Scientist: A phenylalanine sits in a target loop just ahead of a strand, touched by both a helix and a strand of our minibinder. The target is a Roadblock/LAMTOR2 domain-containing protein from Gammaproteobacteria, with this sequence: MAKAVASIPECLAGGVVDMDSGMLVGVKTVDSHPQEVLDMLSAATHDLFQGPNVVTIENMFKKARGLDLDDFHYFKEIIVNSENLIHVFIRGKQNPQYVTTFVCRLSANLGMVLTKARAQMPILEAAI

The 64-residue binder starts as: MKVRKLTKKELELAKEAQEIIRQAKLKAMDEFEKNGGDGDVTATINVSPELFFLYMRYMYLKRQ

The predicted pose of the binder on its target:
């Protein structure tokens, strides 16, 4: 995780959330962050990818296509733009139960942040 | 250190943020369907930092 955070432009923190437990595993912060902020980010990451609203949306799509209502999740990347921070969330391809999150300053180039974050995913997943 | 409970006004704002996020996901899924429904879905969400922080706090408190 530390190498991934160092490689991403203006990155302040990175972590992995286990969707099965909802727990933050493997965290690195550049600046001091209160544990409660990390815990809130973990809970938000779980809701963003597997909360009731997203499951409902995914099930609506599956029904419209005549598919089984299985555990497949269509949302792989979520980007939250705020006025001061960029949050990037990426679901693992090899391990879809893990969602990787990065927090960067708004001054970061979004395209470069995404390119670098995507490049780190195979490296981070291989370390499992 | 504990995360304090949301006031009534803060809860209203957290639910506003939750609705913004839900609408962004609906839009992303609609565009995915229109483009053939293949590949991965990416959602982009634009929210103020205050709303997103309250959303995160709300999600954490719901788990307690």
């Amino acid at each position: 995780m530390a190498k991934a955070v160092a490689s991403i432009p203006e990155c302040l923190a990175g972590g992995v959330v286990d969707m099965d437990s909802g727990m933050l595993v493997g965290v690195k912060t550049v600046d001091s962050h209160p544990q409660e902020v990390l815990d809130m980010l973990s809970a938000a990451t779980h809701d963003l990818f597997q909360g009731p609203n997203v499951v409902t949306i995914e099930n609506m799509f599956k029904k419209a296509r005549g598919l089984d209502l299985d555990d497949f999740h269509y949302f792989k990347e979520i980007i939250v733009n705020s006025e001061n921070l960029i949050h990037v969330f990426i679901r693992g391809k090899q391990n879809p139960q893990y969602v990787t999150t990065f927090v960067c300053r708004l001054s970061a180039n979004l395209g470069m942040v995404l390119t670098k974050a995507r490049a780190q995913m195979p490296i981070l997943e291989a370390a499992i | 250190m504990k995360v304090r409970k949301l006031t009534k006004k803060e809860l209203e704002l957290a639910k506003e943020a939750q609705e913004i996020i839900r609408q962004a996901k609906l839009k992303a899924m609609d565009e995915f369907e229109k483009n053939g429904g293949d590949g991965d879905v990416t959602a982009t969400i634009n929210v103020s930092p205050e709303l997103f922080f309250l959303y995160m706090r709300y999600m954490y408190l719901k788990r307690q």

How do they meet?

Colleague: The binder's strand pairs with the target's backbone from Tyr74 to Asn81. Its first helix covers that phenylalanine, Phe75, along with target Leu48 and Ile57, while its second lies against target Met40 and Ala44. All structures and outcomes here are computed, not measured. Each design is compared with the template, the best design so far.

Scientist: Do the binder mutations Arg22Asn and Pro49His sacrifice binding strength?

Colleague: No, predicted strength is preserved. In the first helix, Asn22 touches target Asn53 as arginine does. At the start of the second, His49 trades proline's contacts with target Ser82 and Asn84 for a backbone hydrogen bond to Glu83. With no net gain, neither mutation is kept.

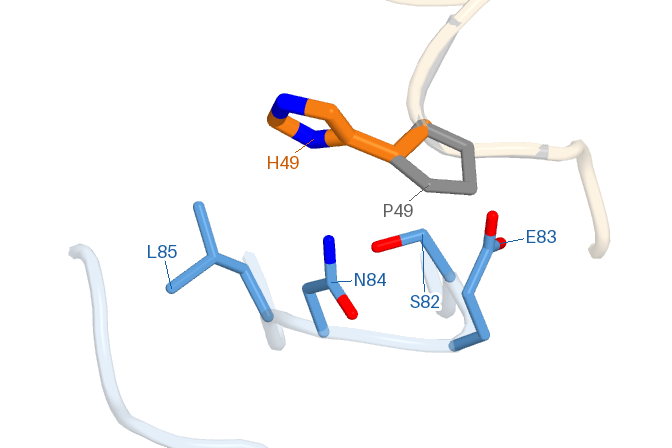
Pro49His is shown with the old side chain gray, the new one orange, and target Ser82, Glu83, Asn84 and Leu85 blue. Dashes in these pictures mark polar contacts in a single prediction; a bond that most other predictions lack is treated as absent in the text.

Scientist: Describe the change in predicted affinity from Gln18Tyr and Ile45Tyr.

Colleague: It holds steady. In the first helix, Tyr18 hydrogen-bonds to target Asn53, which glutamine only grazes. On the strand, Tyr45 keeps its backbone pairing and reaches beyond target Val80 to Leu48 and Ile78. However, binder Lys25 shifts toward target Asp47 and Asn53, and binder Thr42 loses its hydrogen bond to target Glu77. Gains and losses may cancel, and the template stays.

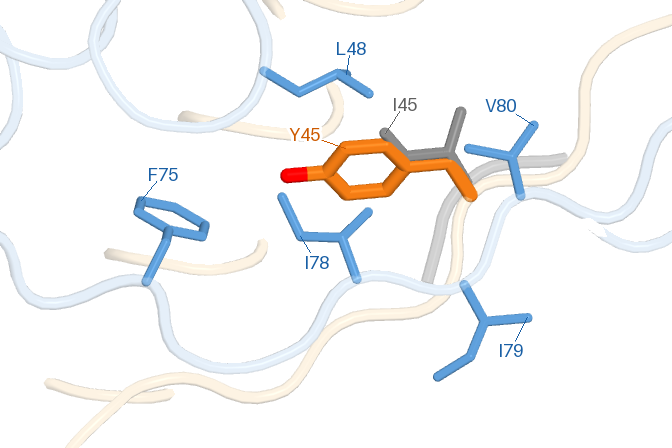
Ile45Tyr is shown with target Leu48, Phe75, Ile78, Ile79 and Val80.

Scientist: Do Lys25Tyr and Pro49Ala leave binding intact?

Colleague: Yes, and they are predicted to improve it. In the first helix, Tyr25 retains lysine's hydrogen bond to the target's Leu48 backbone and its contacts with Leu48, Val54 and Phe75, while adding Ile57 and Ile78. A ring plausibly suits this greasy pocket better than a charged amine. Ala49 exchanges contacts with target Ser82 and Asn84 for a backbone hydrogen bond to Glu83. Neither mutation can take sole credit, and both enter the template.

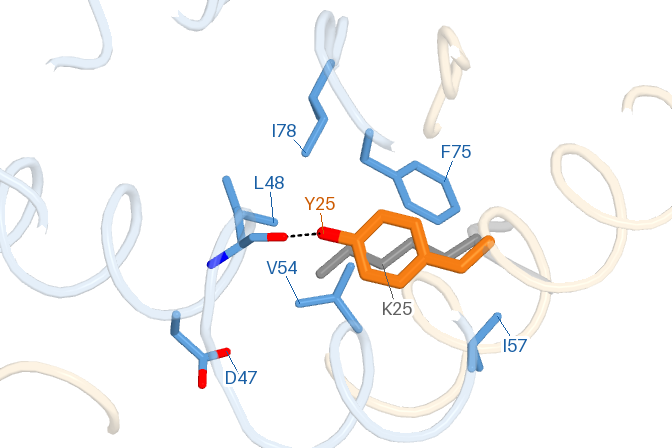
Lys25Tyr is shown among target Asp47, Leu48, Val54, Ile57, Phe75 and Ile78.

Scientist: Does Phe52Ser sacrifice binding strength?

Colleague: Yes, predicted strength is sacrificed. From the second helix, Phe52 rests against target Val80 and His87, whereas serine hardly reaches Val80. Replacing a large hydrophobic ring with a small polar group probably leaves a gap. Binder Gly36 also loses its backbone hydrogen bond to target Arg65. The template keeps Phe52.

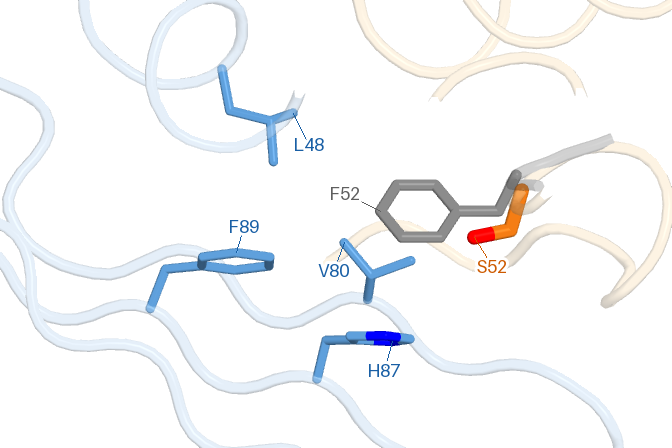
Phe52Ser is shown with target Leu48, Val80, His87 and Phe89.

Scientist: How does predicted affinity change with Ile45Val?

Colleague: It stays level. Valine, like isoleucine, pairs with the backbone of target Ile79 and Asn81 and touches Val80, while binder Phe52 gains contact with target Phe89. Both side chains are beta-branched and suit a strand, so the extra carbon seems dispensable. The template is unchanged.

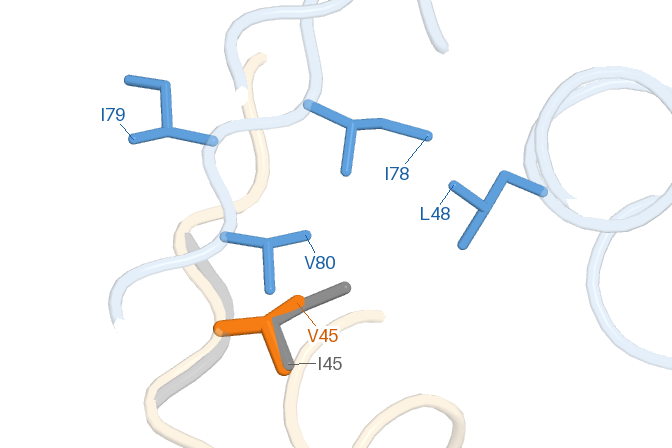
Ile45Val is shown beside target Leu48, Ile78, Ile79 and Val80.

Scientist: Does Val41Ile leave binding intact?

Colleague: Yes, modelled binding is essentially untouched. At the beginning of the strand, either residue makes backbone hydrogen bonds to target Tyr74, Lys76 and Glu77 and leans on Tyr74 and Phe75. The added carbon finds no new partner, and Val41 stays.

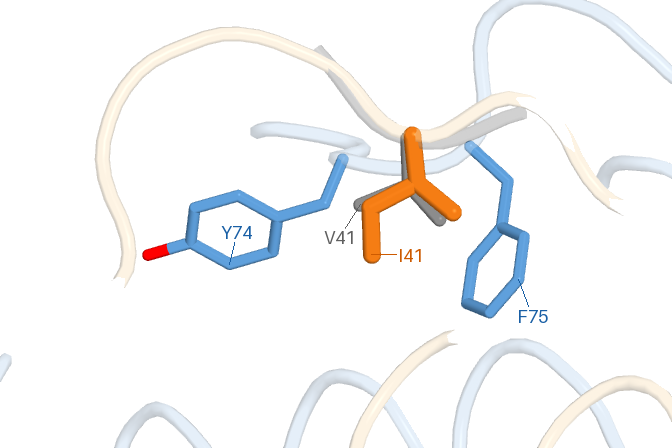
Val41Ile is shown with target Tyr74 and Phe75.

Scientist: Do Leu13Lys and Arg57Met cost any binding strength?

Colleague: No, computed strength is maintained. Position 13, in the first helix, has no lasting contact with the target in either form. In the second helix, Met57 lies against target Met40 as arginine does, suggesting that this contact needs no charge. Binder Arg22 loses touch with target Asn53. Neither mutation is carried forward.

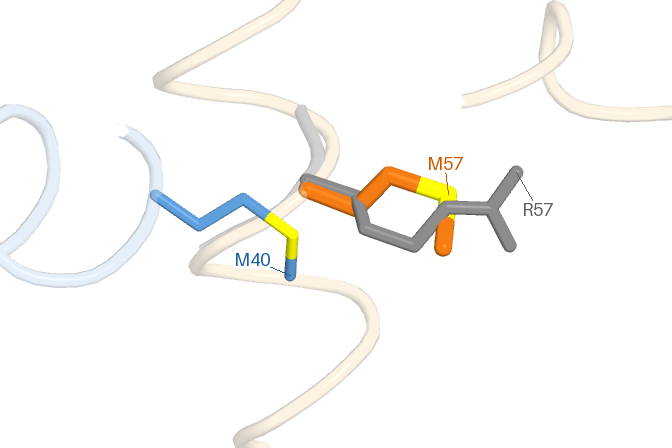
Arg57Met is shown next to target Met40.

Scientist: Describe what Val41Ile and Ile45Val together do to predicted affinity.

Colleague: It holds steady. One strand residue grows and the other shrinks, yet the backbone pairing persists, as do their contacts with target Tyr74, Phe75 and Val80. The combination offers no more than either mutation alone, so the template stands.

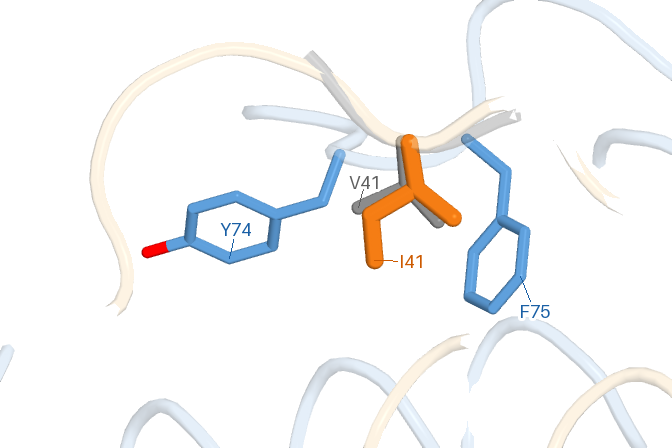
Val41Ile is shown beside target Tyr74 and Phe75.

Scientist: Does Tyr25Phe leave binding intact?

Colleague: Yes, and predicted binding improves. Removing the hydroxyl gives up the hydrogen bond to the target's Leu48 backbone, but the ring still meets Leu48, Val54, Ile57, Phe75 and Ile78. A polar group must shed water to enter a hydrophobic pocket, and here its hydrogen bond may not repay that cost. Phe25 joins Ala49 in the template.

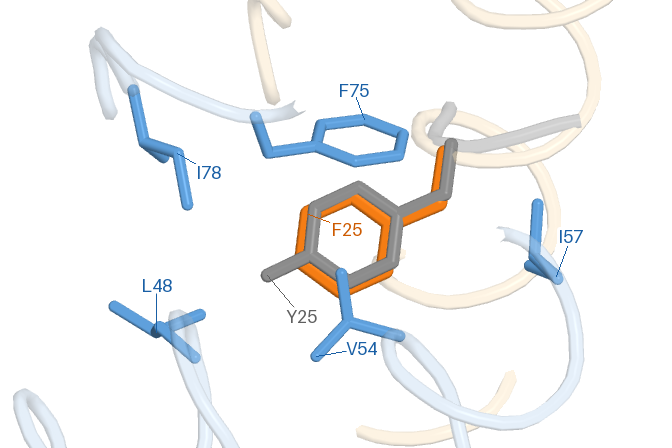
Tyr25Phe is shown among target Leu48, Val54, Ile57, Phe75 and Ile78.

Scientist: Do Val41Ile and Val47Ile sacrifice binding strength?

Colleague: No, strength is expected to be preserved. Ile41 keeps valine's contacts, and Ile47, at the strand's far end, keeps the backbone pairing with target Asn81. Binder Phe25 loses target Ile57, and binder Met29 loses target Glu58 and Tyr74, apparently at little cost. The template retains both valines.

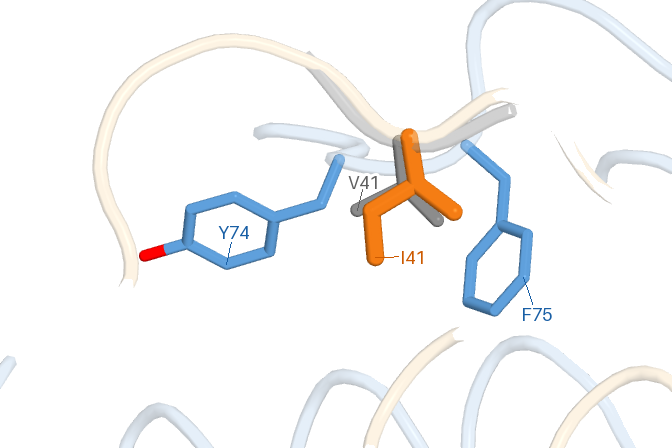
Val41Ile is shown near target Tyr74 and Phe75.

Scientist: What happens to predicted affinity with Asp40Phe and Ala43Pro?

Colleague: It falls. In the loop before the strand, Phe40 adds contacts with target Phe72 and Tyr74 but forfeits aspartate's salt bridge to Lys76. In mid-strand, Pro43 gains target Ile78, but proline has no amide hydrogen to donate, and alanine's backbone bond to target Glu77 disappears. Binder Val41 and Thr42 lose their hydrogen bonds to that glutamate too. Disrupted pairing, the missing salt bridge or both could be responsible. Neither mutation is kept.

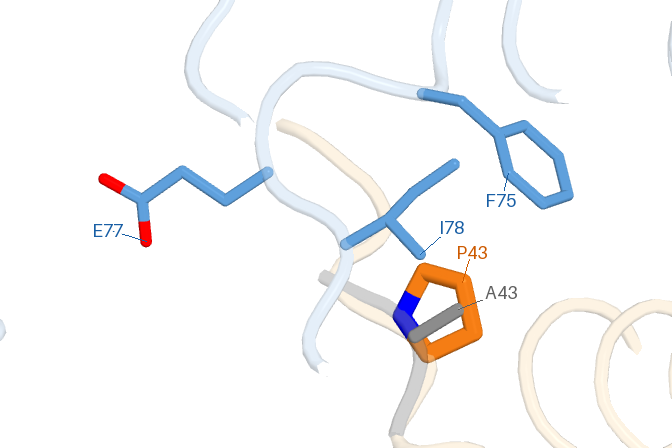
Ala43Pro is shown with target Phe75, Glu77 and Ile78.

Scientist: Do Phe52His and Met59Ile leave binding intact?

Colleague: No, they impair predicted binding. Both lie in the second helix. His52 still touches target Val80 and His87, but is more polar than phenylalanine. Ile59 keeps target Ala43 and Asp47 while losing Ala44, perhaps because a branched side chain fits less readily than flexible methionine. The result agrees with position 52 preferring a hydrophobic ring, though either mutation could be at fault. The template stays.

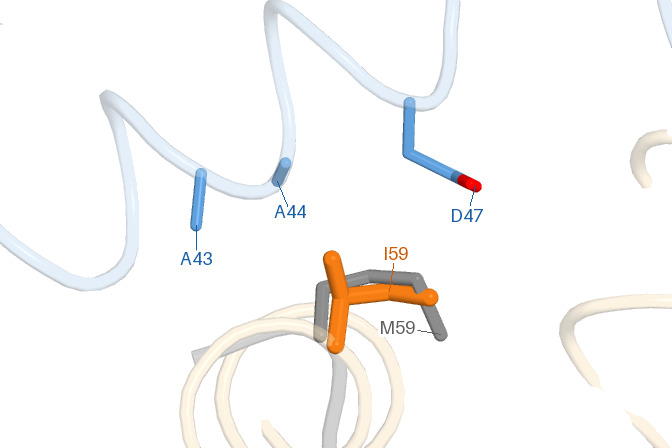
Met59Ile is shown with target Ala43, Ala44 and Asp47.

Scientist: With Phe25 in the template, does Val41Ile alone sacrifice strength?

Colleague: No, modelled strength is preserved. Ile41 retains the backbone pairing and the contacts with target Tyr74 and Phe75. Binder Phe25 again loses target Ile57, and binder Met29 loses target Glu58 and Tyr74, so those shifts do not require Val47Ile. Val41 remains.

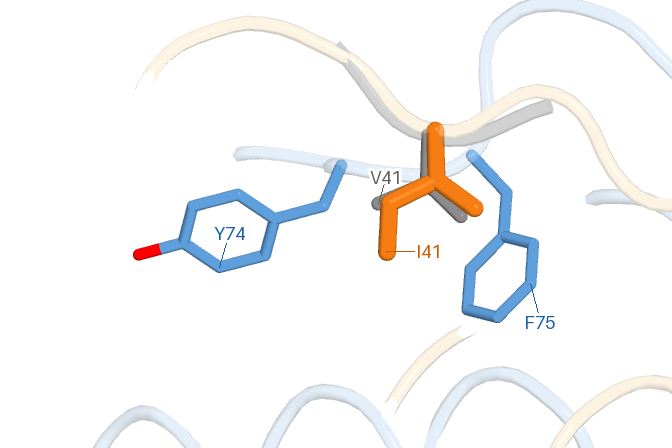
Val41Ile is shown alongside target Tyr74 and Phe75.

Scientist: Describe the change in predicted affinity from Val41Ile and Ile45Val on this template.

Colleague: There is essentially none. Both strand positions keep their partners, and binder Phe25 and Met29 shed the same contacts as with Val41Ile alone. Backbone pairing probably matters more here than the choice between similar side chains. Neither mutation is adopted.

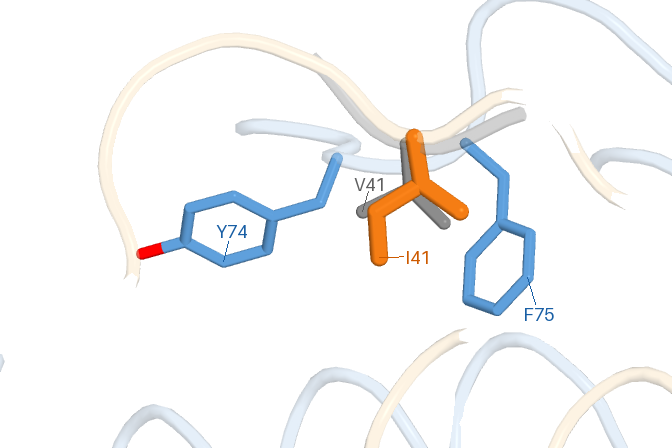
Val41Ile is shown with target residues Tyr74 and Phe75.

Scientist: Does Val47Ile by itself leave binding intact?

Colleague: Yes, it is practically unaltered in the prediction. Either residue engages target Asn81 through the backbone, which a longer side chain would do little to help. The template keeps Val47.

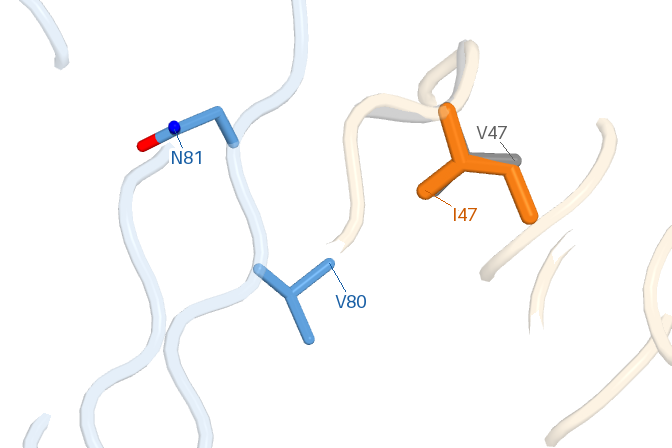
Val47Ile is shown beside target Val80 and Asn81.

Scientist: Do Lys15Leu and Ile45Val give up binding strength?

Colleague: No, predicted strength is retained. Neither lysine nor leucine at position 15, in the first helix, consistently reaches the target, and Val45 preserves the contacts with target Ile79, Val80 and Asn81. Binder Phe25 and Met29 lose target Ile57 and Tyr74 respectively, with no evident penalty. The template is unchanged.

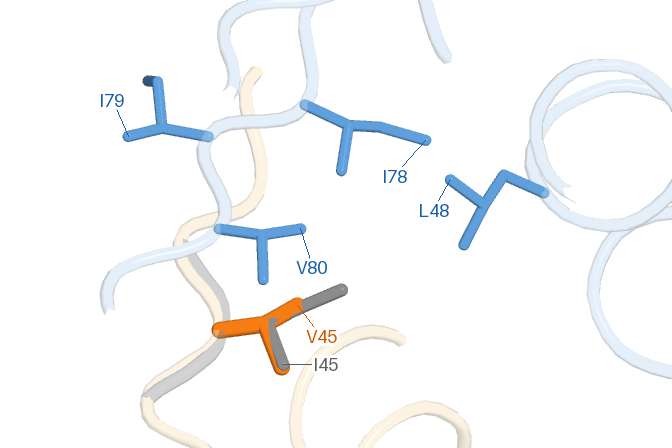
Ile45Val is shown with target Leu48, Ile78, Ile79 and Val80.

Scientist: How does predicted affinity respond to Glu31Asp and Val41Ile?

Colleague: It holds steady. Position 31, in the first helix, keeps its negative charge and has no persistent target partner before or after. Ile41 reproduces valine's contacts, while binder Phe25 loses target Ile57 and binder Met29 loses target Tyr74 and Phe75. The contacts do not explain why those losses are tolerated. Neither mutation is kept.

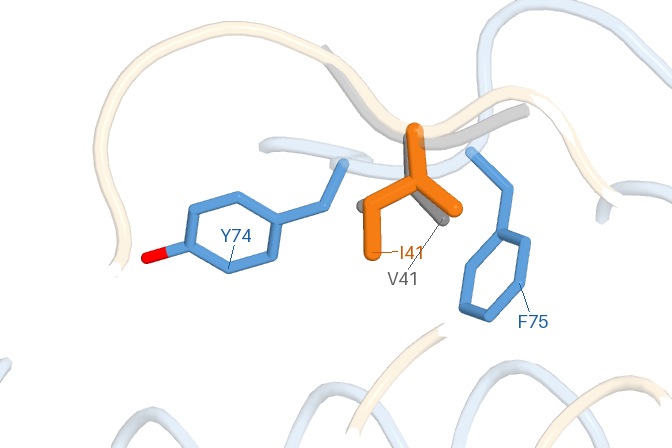
Val41Ile is shown next to target Tyr74 and Phe75.

Scientist: Which design is best overall?

Colleague: The one carrying Lys25Phe and Pro49Ala, which is predicted to bind better than the start and has a confidently modelled interface. Its sequence is: MKVRKLTKKELELAKEAQEIIRQAFLKAMDEFEKNGGDGDVTATINVSAELFFLYMRYMYLKRQ

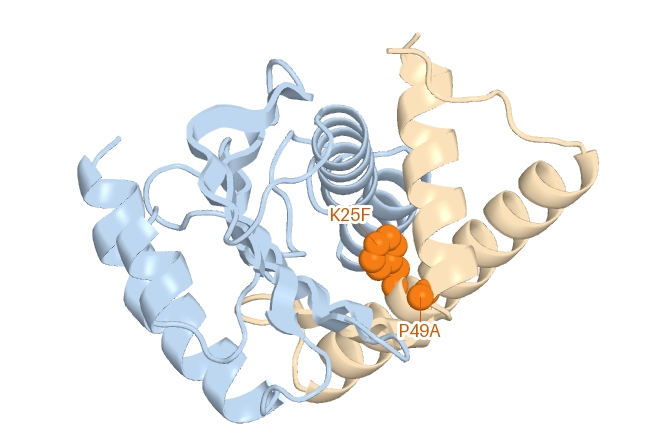
The final complex is shown with the target pale blue, the binder pale orange, and the side chains of Lys25Phe and Pro49Ala as orange spheres.

Scientist: What does this target want from a binder?

Colleague: The predictions favor hydrophobic rings on both helices, with an unbroken strand between them. At binder position 25, facing target Leu48, Val54, Ile57, Phe75 and Ile78, phenylalanine does best of the residues tried, even without a hydrogen bond. They also favor phenylalanine at binder position 52, against target Val80 and His87.

The strand from binder Val41 to Val47 should keep its backbone pairing, with valine or isoleucine serving about equally at 41, 45 and 47. Binder Met29, Phe32, Tyr55, Met56 and Tyr60 supply further hydrophobic contact in the model, although no mutation tests them.

The predictions argue against a small polar residue at binder position 52. Less certainly, because the mutations come in pairs, they also argue against proline at 43, losing the Asp40 salt bridge, histidine at 52 and isoleucine at 59.